# Minibinder design against a Clp amino terminal domain-containing protein

The target is the Clp amino terminal domain-containing protein, a pathogenicity island component from *Micromonospora rhizosphaerae*.

Target sequence: MGQFLSSGQGDPIESDPFEGAEVAAGLDRAREISLAYRHRDTGTSHLLLSLVEDDAGEAAAILRALGVDPAAVRERVQQDLASAPAVLPPPTAE

Starting binder: MSAKEFLKKAAENGKKLIEFAKERGKEELAKKLEERLKELEKNIEKAEKEGLDWEEVLRKYGSLALLIEAASDEYVLKILLEAEEKAKKKAS

Computed backbone of the complex, before any changes:
């Protein structure tokens, strides 16, 4: 997941389809979630949570169409993330 | 990464997830994933051949693509398979 964090130099002049889109918001949110849990890496668990935390979101609708309960997924991932030890130090004056 | 590259990568990864689900005996999940992936592939082909707006394809299928990216990890895949199995068991 960290591979989404940087891009090469100057991209094409067309508007970046990720700006303002649900895709860009989901990736940014996954990073915010990993930082809030003080995890070293932004991984697939954080991405999954960012996608399913909104019950009305498209990802939740897709999971329901696949026969997967998105609320159960969200709760399970939230519990797993909360149980994982924080590996980053908490924010400090340093 | 361009929208085209992102969506094509998701289509490739989705095929791998379908095969993994089939190998674990999750045929109903694999079939539903296959149907959604066929939709995505069809829209990618149309965009390439007929000049469909890649932004529109990304808007419609970007969330599916992100879910597939997350499910490339075995942990996430196991969660999805378990949640599908539990939902199927209750529906029976």
């Amino acid at each position: 997941m960290g591979q989404f964090l940087s891009s090469g130099q100057g991209d094409p002049i067309e508007s970046d389809p990720f700006e303002g889109a649900e895709v860009a918001a989901g990736l940014d949110r996954a990073r915010e979630i990993s930082l809030a849990y003080r995890h070293r890496d932004t991984g697939t668990s954080h991405l999954l949570l960012s996608l399913v935390e909104d019950d009305a979101g498209e990802a939740a609708a897709i999971l329901r169409a696949l026969g997967v309960d998105p609320a159960a997924v969200r709760e399970r991932v939230q519990q797993d993330l909360a149980s994982a030890p924080a590996v980053l130090p908490p924010p400090t004056a340093e | 990464m361009s929208a085209k590259e992102f969506l094509k990568k998701a289509a490739e990864n989705g095929k791998k997830l379908i095969e993994f689900a089939k190998e674990r005996g999750k045929e109903e999940l694999a079939k539903k994933l296959e149907e959604r992936l066929k939709e995505l592939e069809k829209n990618i082909e149309k965009a390439e051949k007929e000049g469909l707006d890649w932004e529109e394809v990304l808007r419609k299928y970007g969330s599916l693509a992100l879910l597939i990216e997350a499910a490339s990890d075995e942990y996430v895949l196991k969660i999805l398979l378990e949640a599908e199995e539990k939902a199927k068991k209750k529906a029976s």

All structures and binding effects here come from computation, not from measurement.

## Helix 4 and the supporting contacts

The first mutation, Y75R, replaces a binder tyrosine on helix 4 that rests against target Ser45 and hydrogen-bonds to target Asp80. It leaves predicted binding essentially unchanged, so the starting design remains the parent, the best design so far. Arg75 finds no lasting partner, suggesting that the tyrosine's contacts are dispensable.

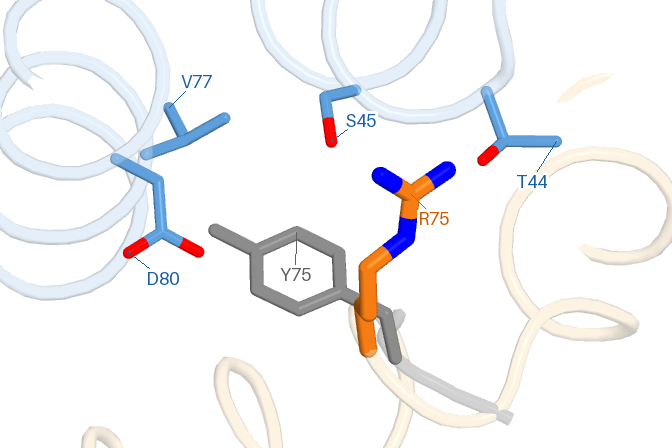
Y75R near target Ser45 and Asp80, with the old side chain gray, the new one orange and target residues blue. Here and below, any dashes link polar atoms that lie close in one sampled model; the text follows the consensus of the predictions, so the two can differ.

L64F/Y75H/E84K changes residues touching target Ile62, Ser45/Asp80 and Val68, respectively. Its predicted effect is to weaken binding. Binder His75 keeps the hydrogen bond, Phe64 keeps its partner, and Lys84 adds target Gly67. Binder Leu67 loses target Ile62, perhaps crowded out by the new phenyl ring, though no mutation is isolated.

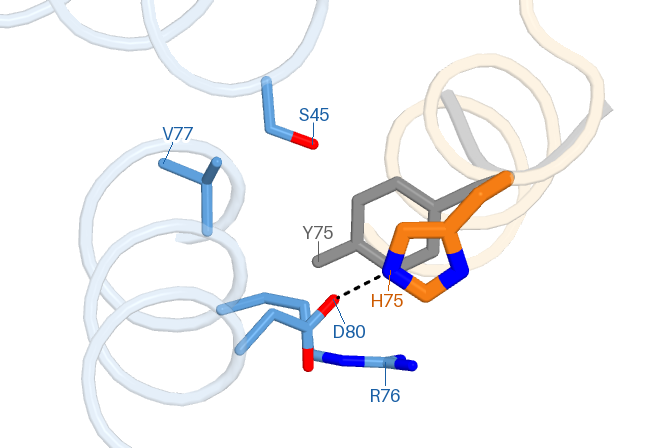
Y75H near target Ser45, Arg76 and Asp80.

K32R alters a helix 2 lysine lying against target Leu66. The mutant is predicted to perform on par with the parent and is not kept. Arginine makes the same contact, probably because either side chain offers leucine a hydrocarbon stem.

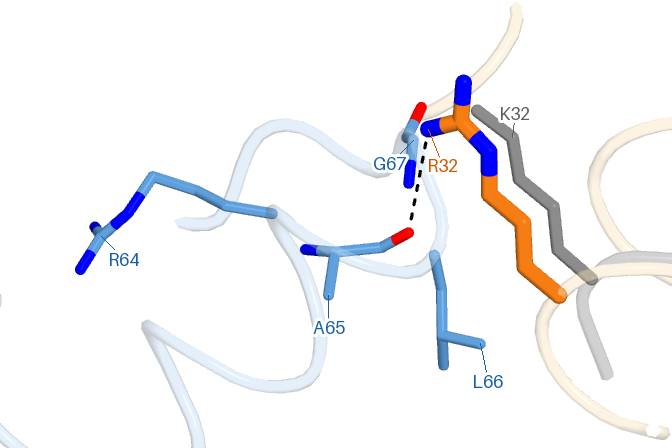
K32R near target Ala65 and Leu66.

L33M/E69K/E82L replaces residues touching target Leu66 and Phe4, along with the binder's salt-bridge partner for target Arg76. The mutant is modelled as a severely compromised binder, with no reliable placement on the target. Losing the salt bridge is a plausible cause, but the other mutations may contribute.

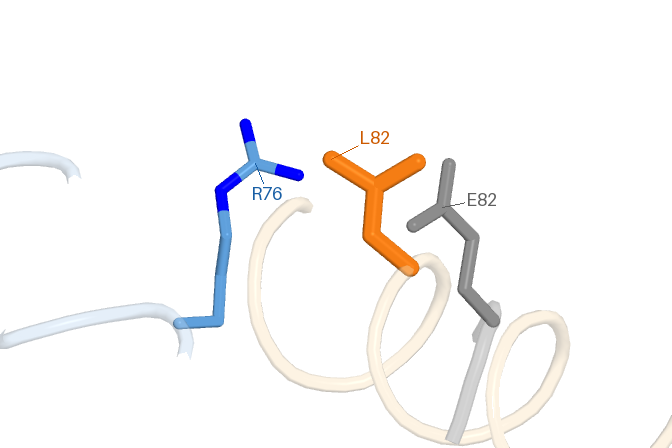
E82L beside target Arg76.

## Helix 3 and its surroundings

G62Y adds a ring where a helix 3 glycine only grazes target Val23. Relative to the parent, it makes the predicted interaction weaker. Binder Tyr62 now meets Val23 while binder Leu66 loses it, so the ring may displace a better-fitting contact.

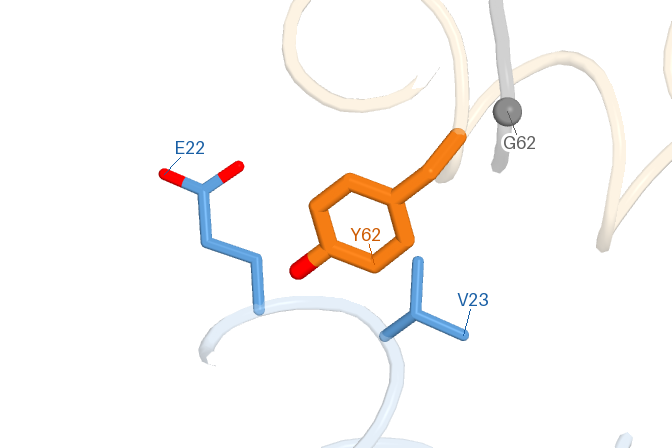
G62Y near target Glu22 and Val23.

S2V/Y75L changes a loop serine that brushes target Phe18 and the tyrosine beside target Ser45 and Asp80. It greatly weakens predicted binding, and no dependable complex emerges. Since arginine is tolerated at binder position 75, a purely hydrophobic residue may suit that polar patch poorly, although S2V cannot be excluded.

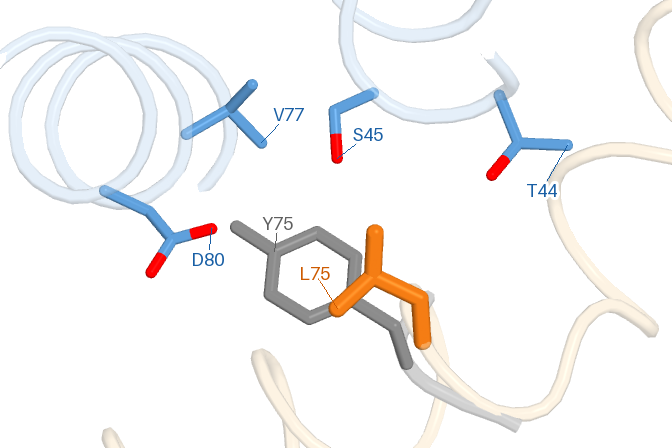
Y75L near target Ser45 and Asp80.

L66K/L67A replaces adjacent leucines: binder Leu66 contacts target Val23, Leu27 and Leu51, and binder Leu67 contacts target Leu51, Ala59, Ile62 and Leu63. Its computed effect is to weaken binding sharply. The binding geometry becomes uncertain, plausibly because lysine brings charge into a hydrophobic patch while alanine leaves a cavity.

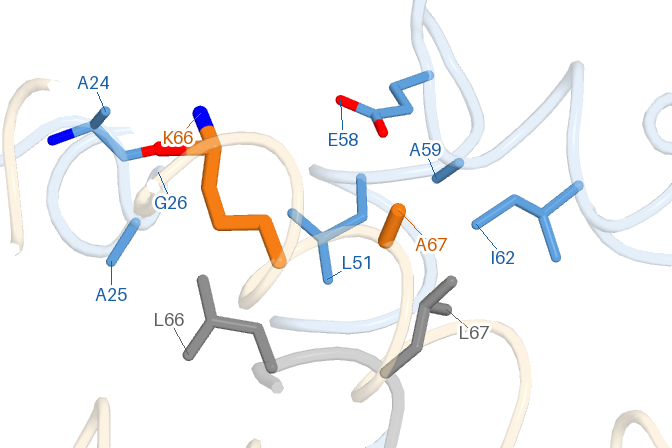
L66K/L67A near target Leu51, Ala59 and Ile62.

L67Q/V76I changes the same binder Leu67 and a helix 4 valine resting on target Thr44 and Leu48. This mutant is predicted to perform far worse than the parent. Its contacts cannot be assigned reliably; burying a polar amide could be costly, as could the extra bulk of isoleucine.

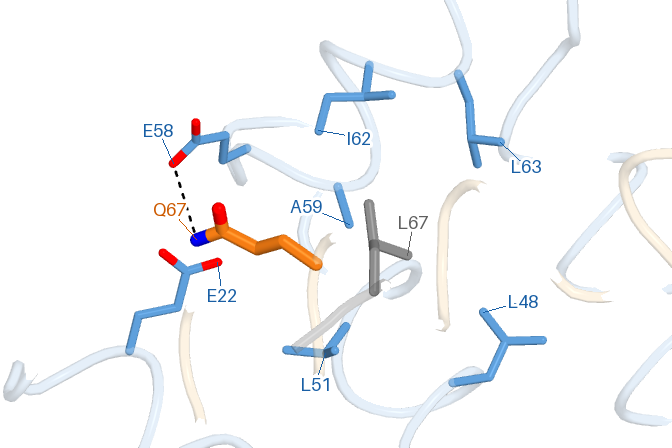
L67Q near target Leu51, Ala59, Ile62 and Leu63.

In L58M/I79T/A87L, the original leucine touches target Phe18 and Val23, the isoleucine touches target Val73 and Arg76, and the alanine skims target Gly67. The mutant behaves computationally as a badly compromised binder, without a trustworthy bound structure. Threonine may supply too little hydrophobic surface, but its effect is not separable from the others.

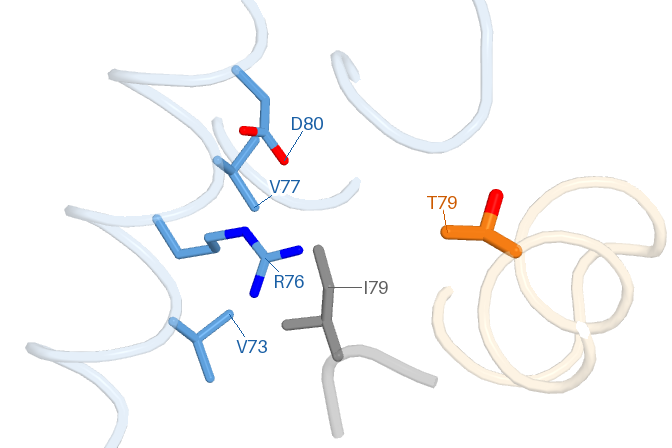
I79T laid onto the parent's pose, near target Val73 and Arg76.

L64F/L66V alters the binder leucine on target Ile62 and the one on target Val23, Leu27 and Leu51. Compared with the parent, it makes the predicted interaction much weaker. No clear pose results. Valine may be too short to fill the site, and L64F has now appeared in two unfavorable mutants.

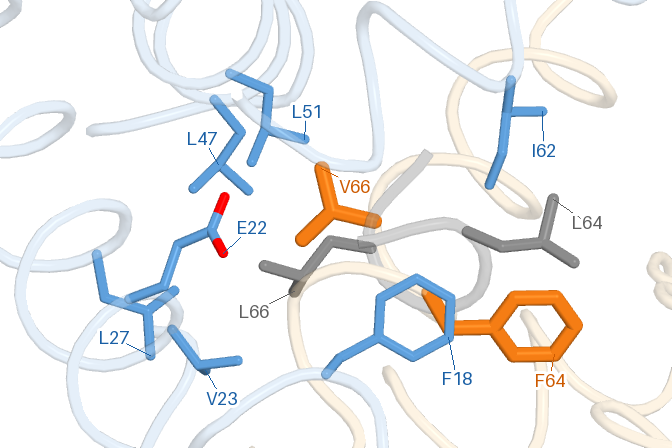
L64F/L66V near target Val23, Leu27, Leu51 and Ile62.

## The flanking contacts and helix 4

R36Y/Y75I replaces an arginine lightly touching target Ile62 and Leu66, plus the tyrosine bonded to target Asp80. It weakens predicted binding. Binder Tyr36 has no stable contact, Ile75 only grazes target Ser45 and Asp80, and the binder shifts, with its Leu58 leaving target Phe18 and Val23. This again hints that aliphatic residues suit position 75 poorly.

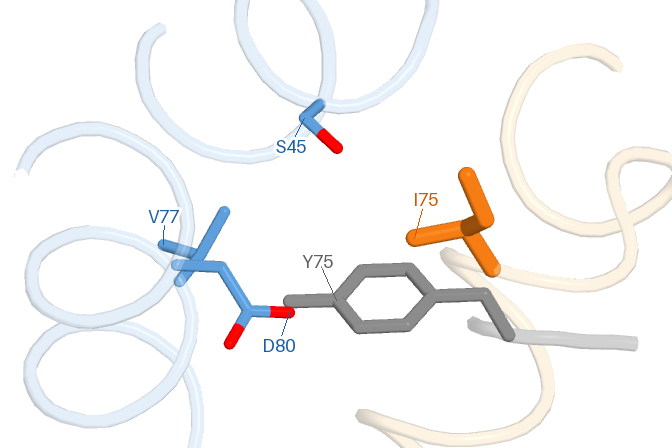
Y75I near target Ser45, Val77 and Asp80.

L64I/E69I changes helix 3 residues that meet target Ile62 and Phe4. Its expected effect is to weaken binding greatly. With no credible pose, contacts offer no explanation, though two beta-branched residues might destabilize the helix.

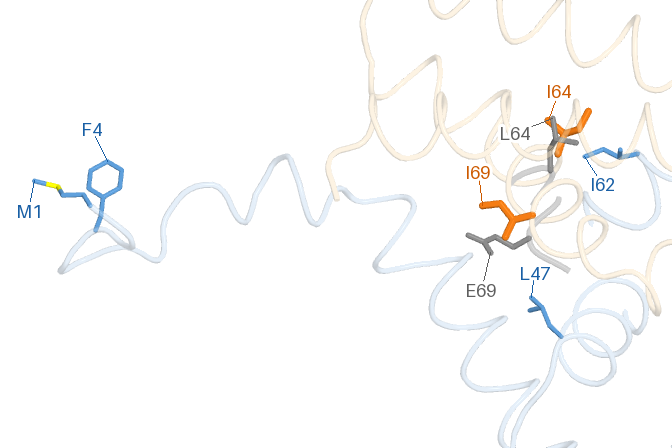
L64I/E69I near target Phe4, Leu47 and Ile62.

Y75R/L80I replaces the tyrosine at target Ser45 and Asp80 and a leucine against target Val73. The mutant is predicted to outperform the parent and takes its place. Binder Arg75 again lacks a steady partner, while binder Ile80 contacts target Val68 in place of Val73. Because Y75R alone is neutral, the gain likely comes from the fit of isoleucine, by itself or together with the arginine.

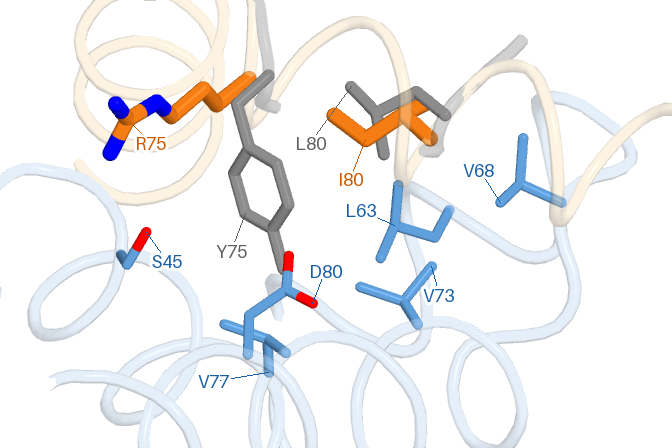
Y75R/L80I near target Val68, Val73 and Asp80.

## The center and edges of helix 3

L67F/E84K changes the leucine among target Leu51, Ala59, Ile62 and Leu63, and the glutamate on target Val68. It is modelled as a far poorer binder than the new parent. Binder Phe67 loses Leu51, and binder Leu64 and Ile79 lose target Ile62 and Val73, respectively, suggesting that the ring wedges the surfaces apart. A hydrogen bond from binder Lys84 to the target Leu66 backbone and a salt bridge from binder Arg36 to target Glu58 do not compensate. E84K may share the blame.

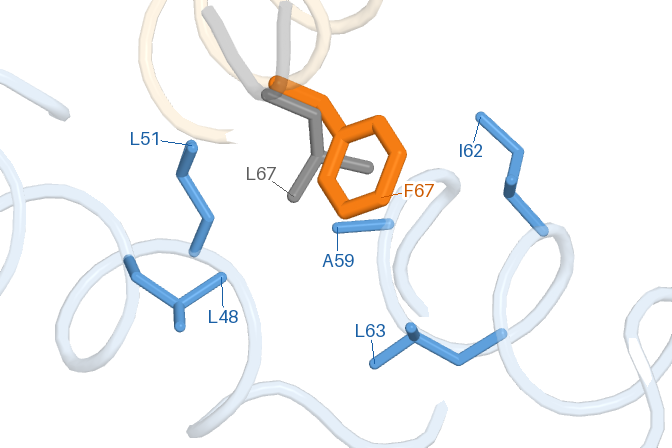
L67F near target Leu51, Ala59, Ile62 and Leu63.

S63K/E69K/K90A replaces a serine on target Glu58, a glutamate now just brushing target Ile13 and Thr44, and a lysine with no regular contact. Relative to the parent, it makes the predicted interaction stronger, and all three mutations are kept. Binder Lys63 reaches target Glu22 and Glu58, Lys69 lies on target Leu47, and Ala90 remains unengaged. Elsewhere, binder Met1 gains target Phe18, binder Leu66 loses target Leu47, and binder Lys78 approaches the like-charged target Arg76. Positive charge near the glutamates could explain the gain, but no mutation is tested alone.

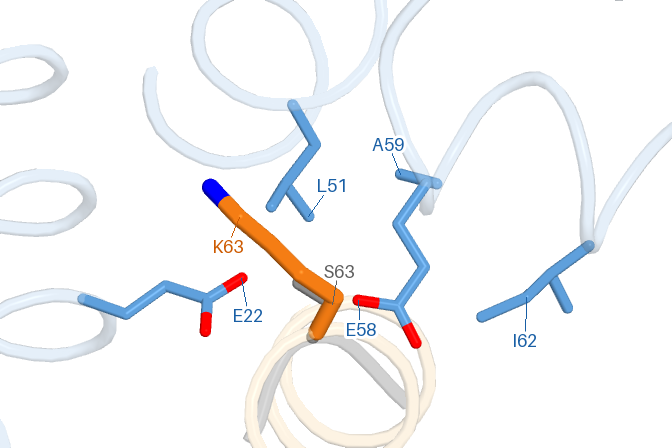
S63K near target Glu22 and Glu58.

## Helix 1

F20K replaces a binder phenylalanine that has no persistent target contact. It strengthens predicted binding and is carried forward. Lys20 also stays clear of the target, and binder Ala70 loses target Leu48, so the contacts do not explain the gain. An effect on the binder's fold or its attraction to the acidic target is possible.

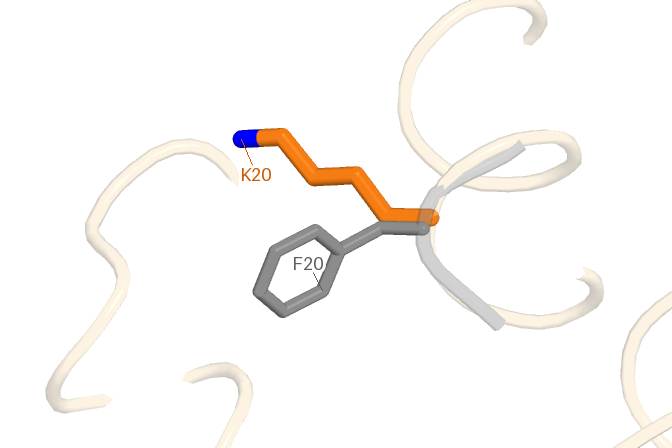
F20K, with no target residue close enough to draw.

## The complete interface

The best design carries F20K/S63K/E69K/Y75R/L80I/K90A and is predicted to bind far better than the start, in a confidently modelled complex.

Final binder: MSAKEFLKKAAENGKKLIEKAKERGKEELAKKLEERLKELEKNIEKAEKEGLDWEEVLRKYGKLALLIKAASDERVLKIILEAEEKAKKAAS

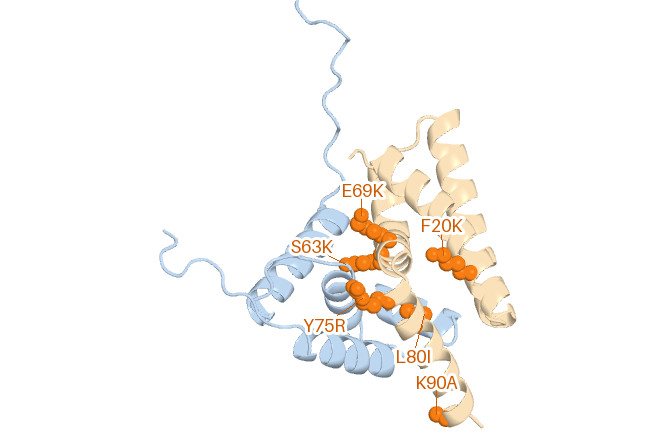
The final complex, with the target pale blue, the binder pale orange and side chains that differ from the start as orange spheres.

The predictions favor a closely fitted aliphatic core. Binder Leu66 and Leu67 cover the target surface around Val23, Leu51 and Ile62, supported by binder Leu64. On helix 4, binder Val76 and Ile79 cover target Leu48, and isoleucine is favored at binder position 80, against target Val68.

Around that core, they favor polar and charged side chains: binder Lys63 by target Glu22 and Glu58, binder Asp73 hydrogen-bonded to target Thr44, and binder Glu82 paired with target Arg76. Binder position 75 accepts tyrosine or arginine, and position 20 does better with lysine than phenylalanine.

They disfavor tyrosine at binder position 62. Mutants that resize or add polarity to binder Leu66 or Leu67, replace Leu64, or put an aliphatic residue at 75 also fare poorly, although those warnings all rest on combined mutations.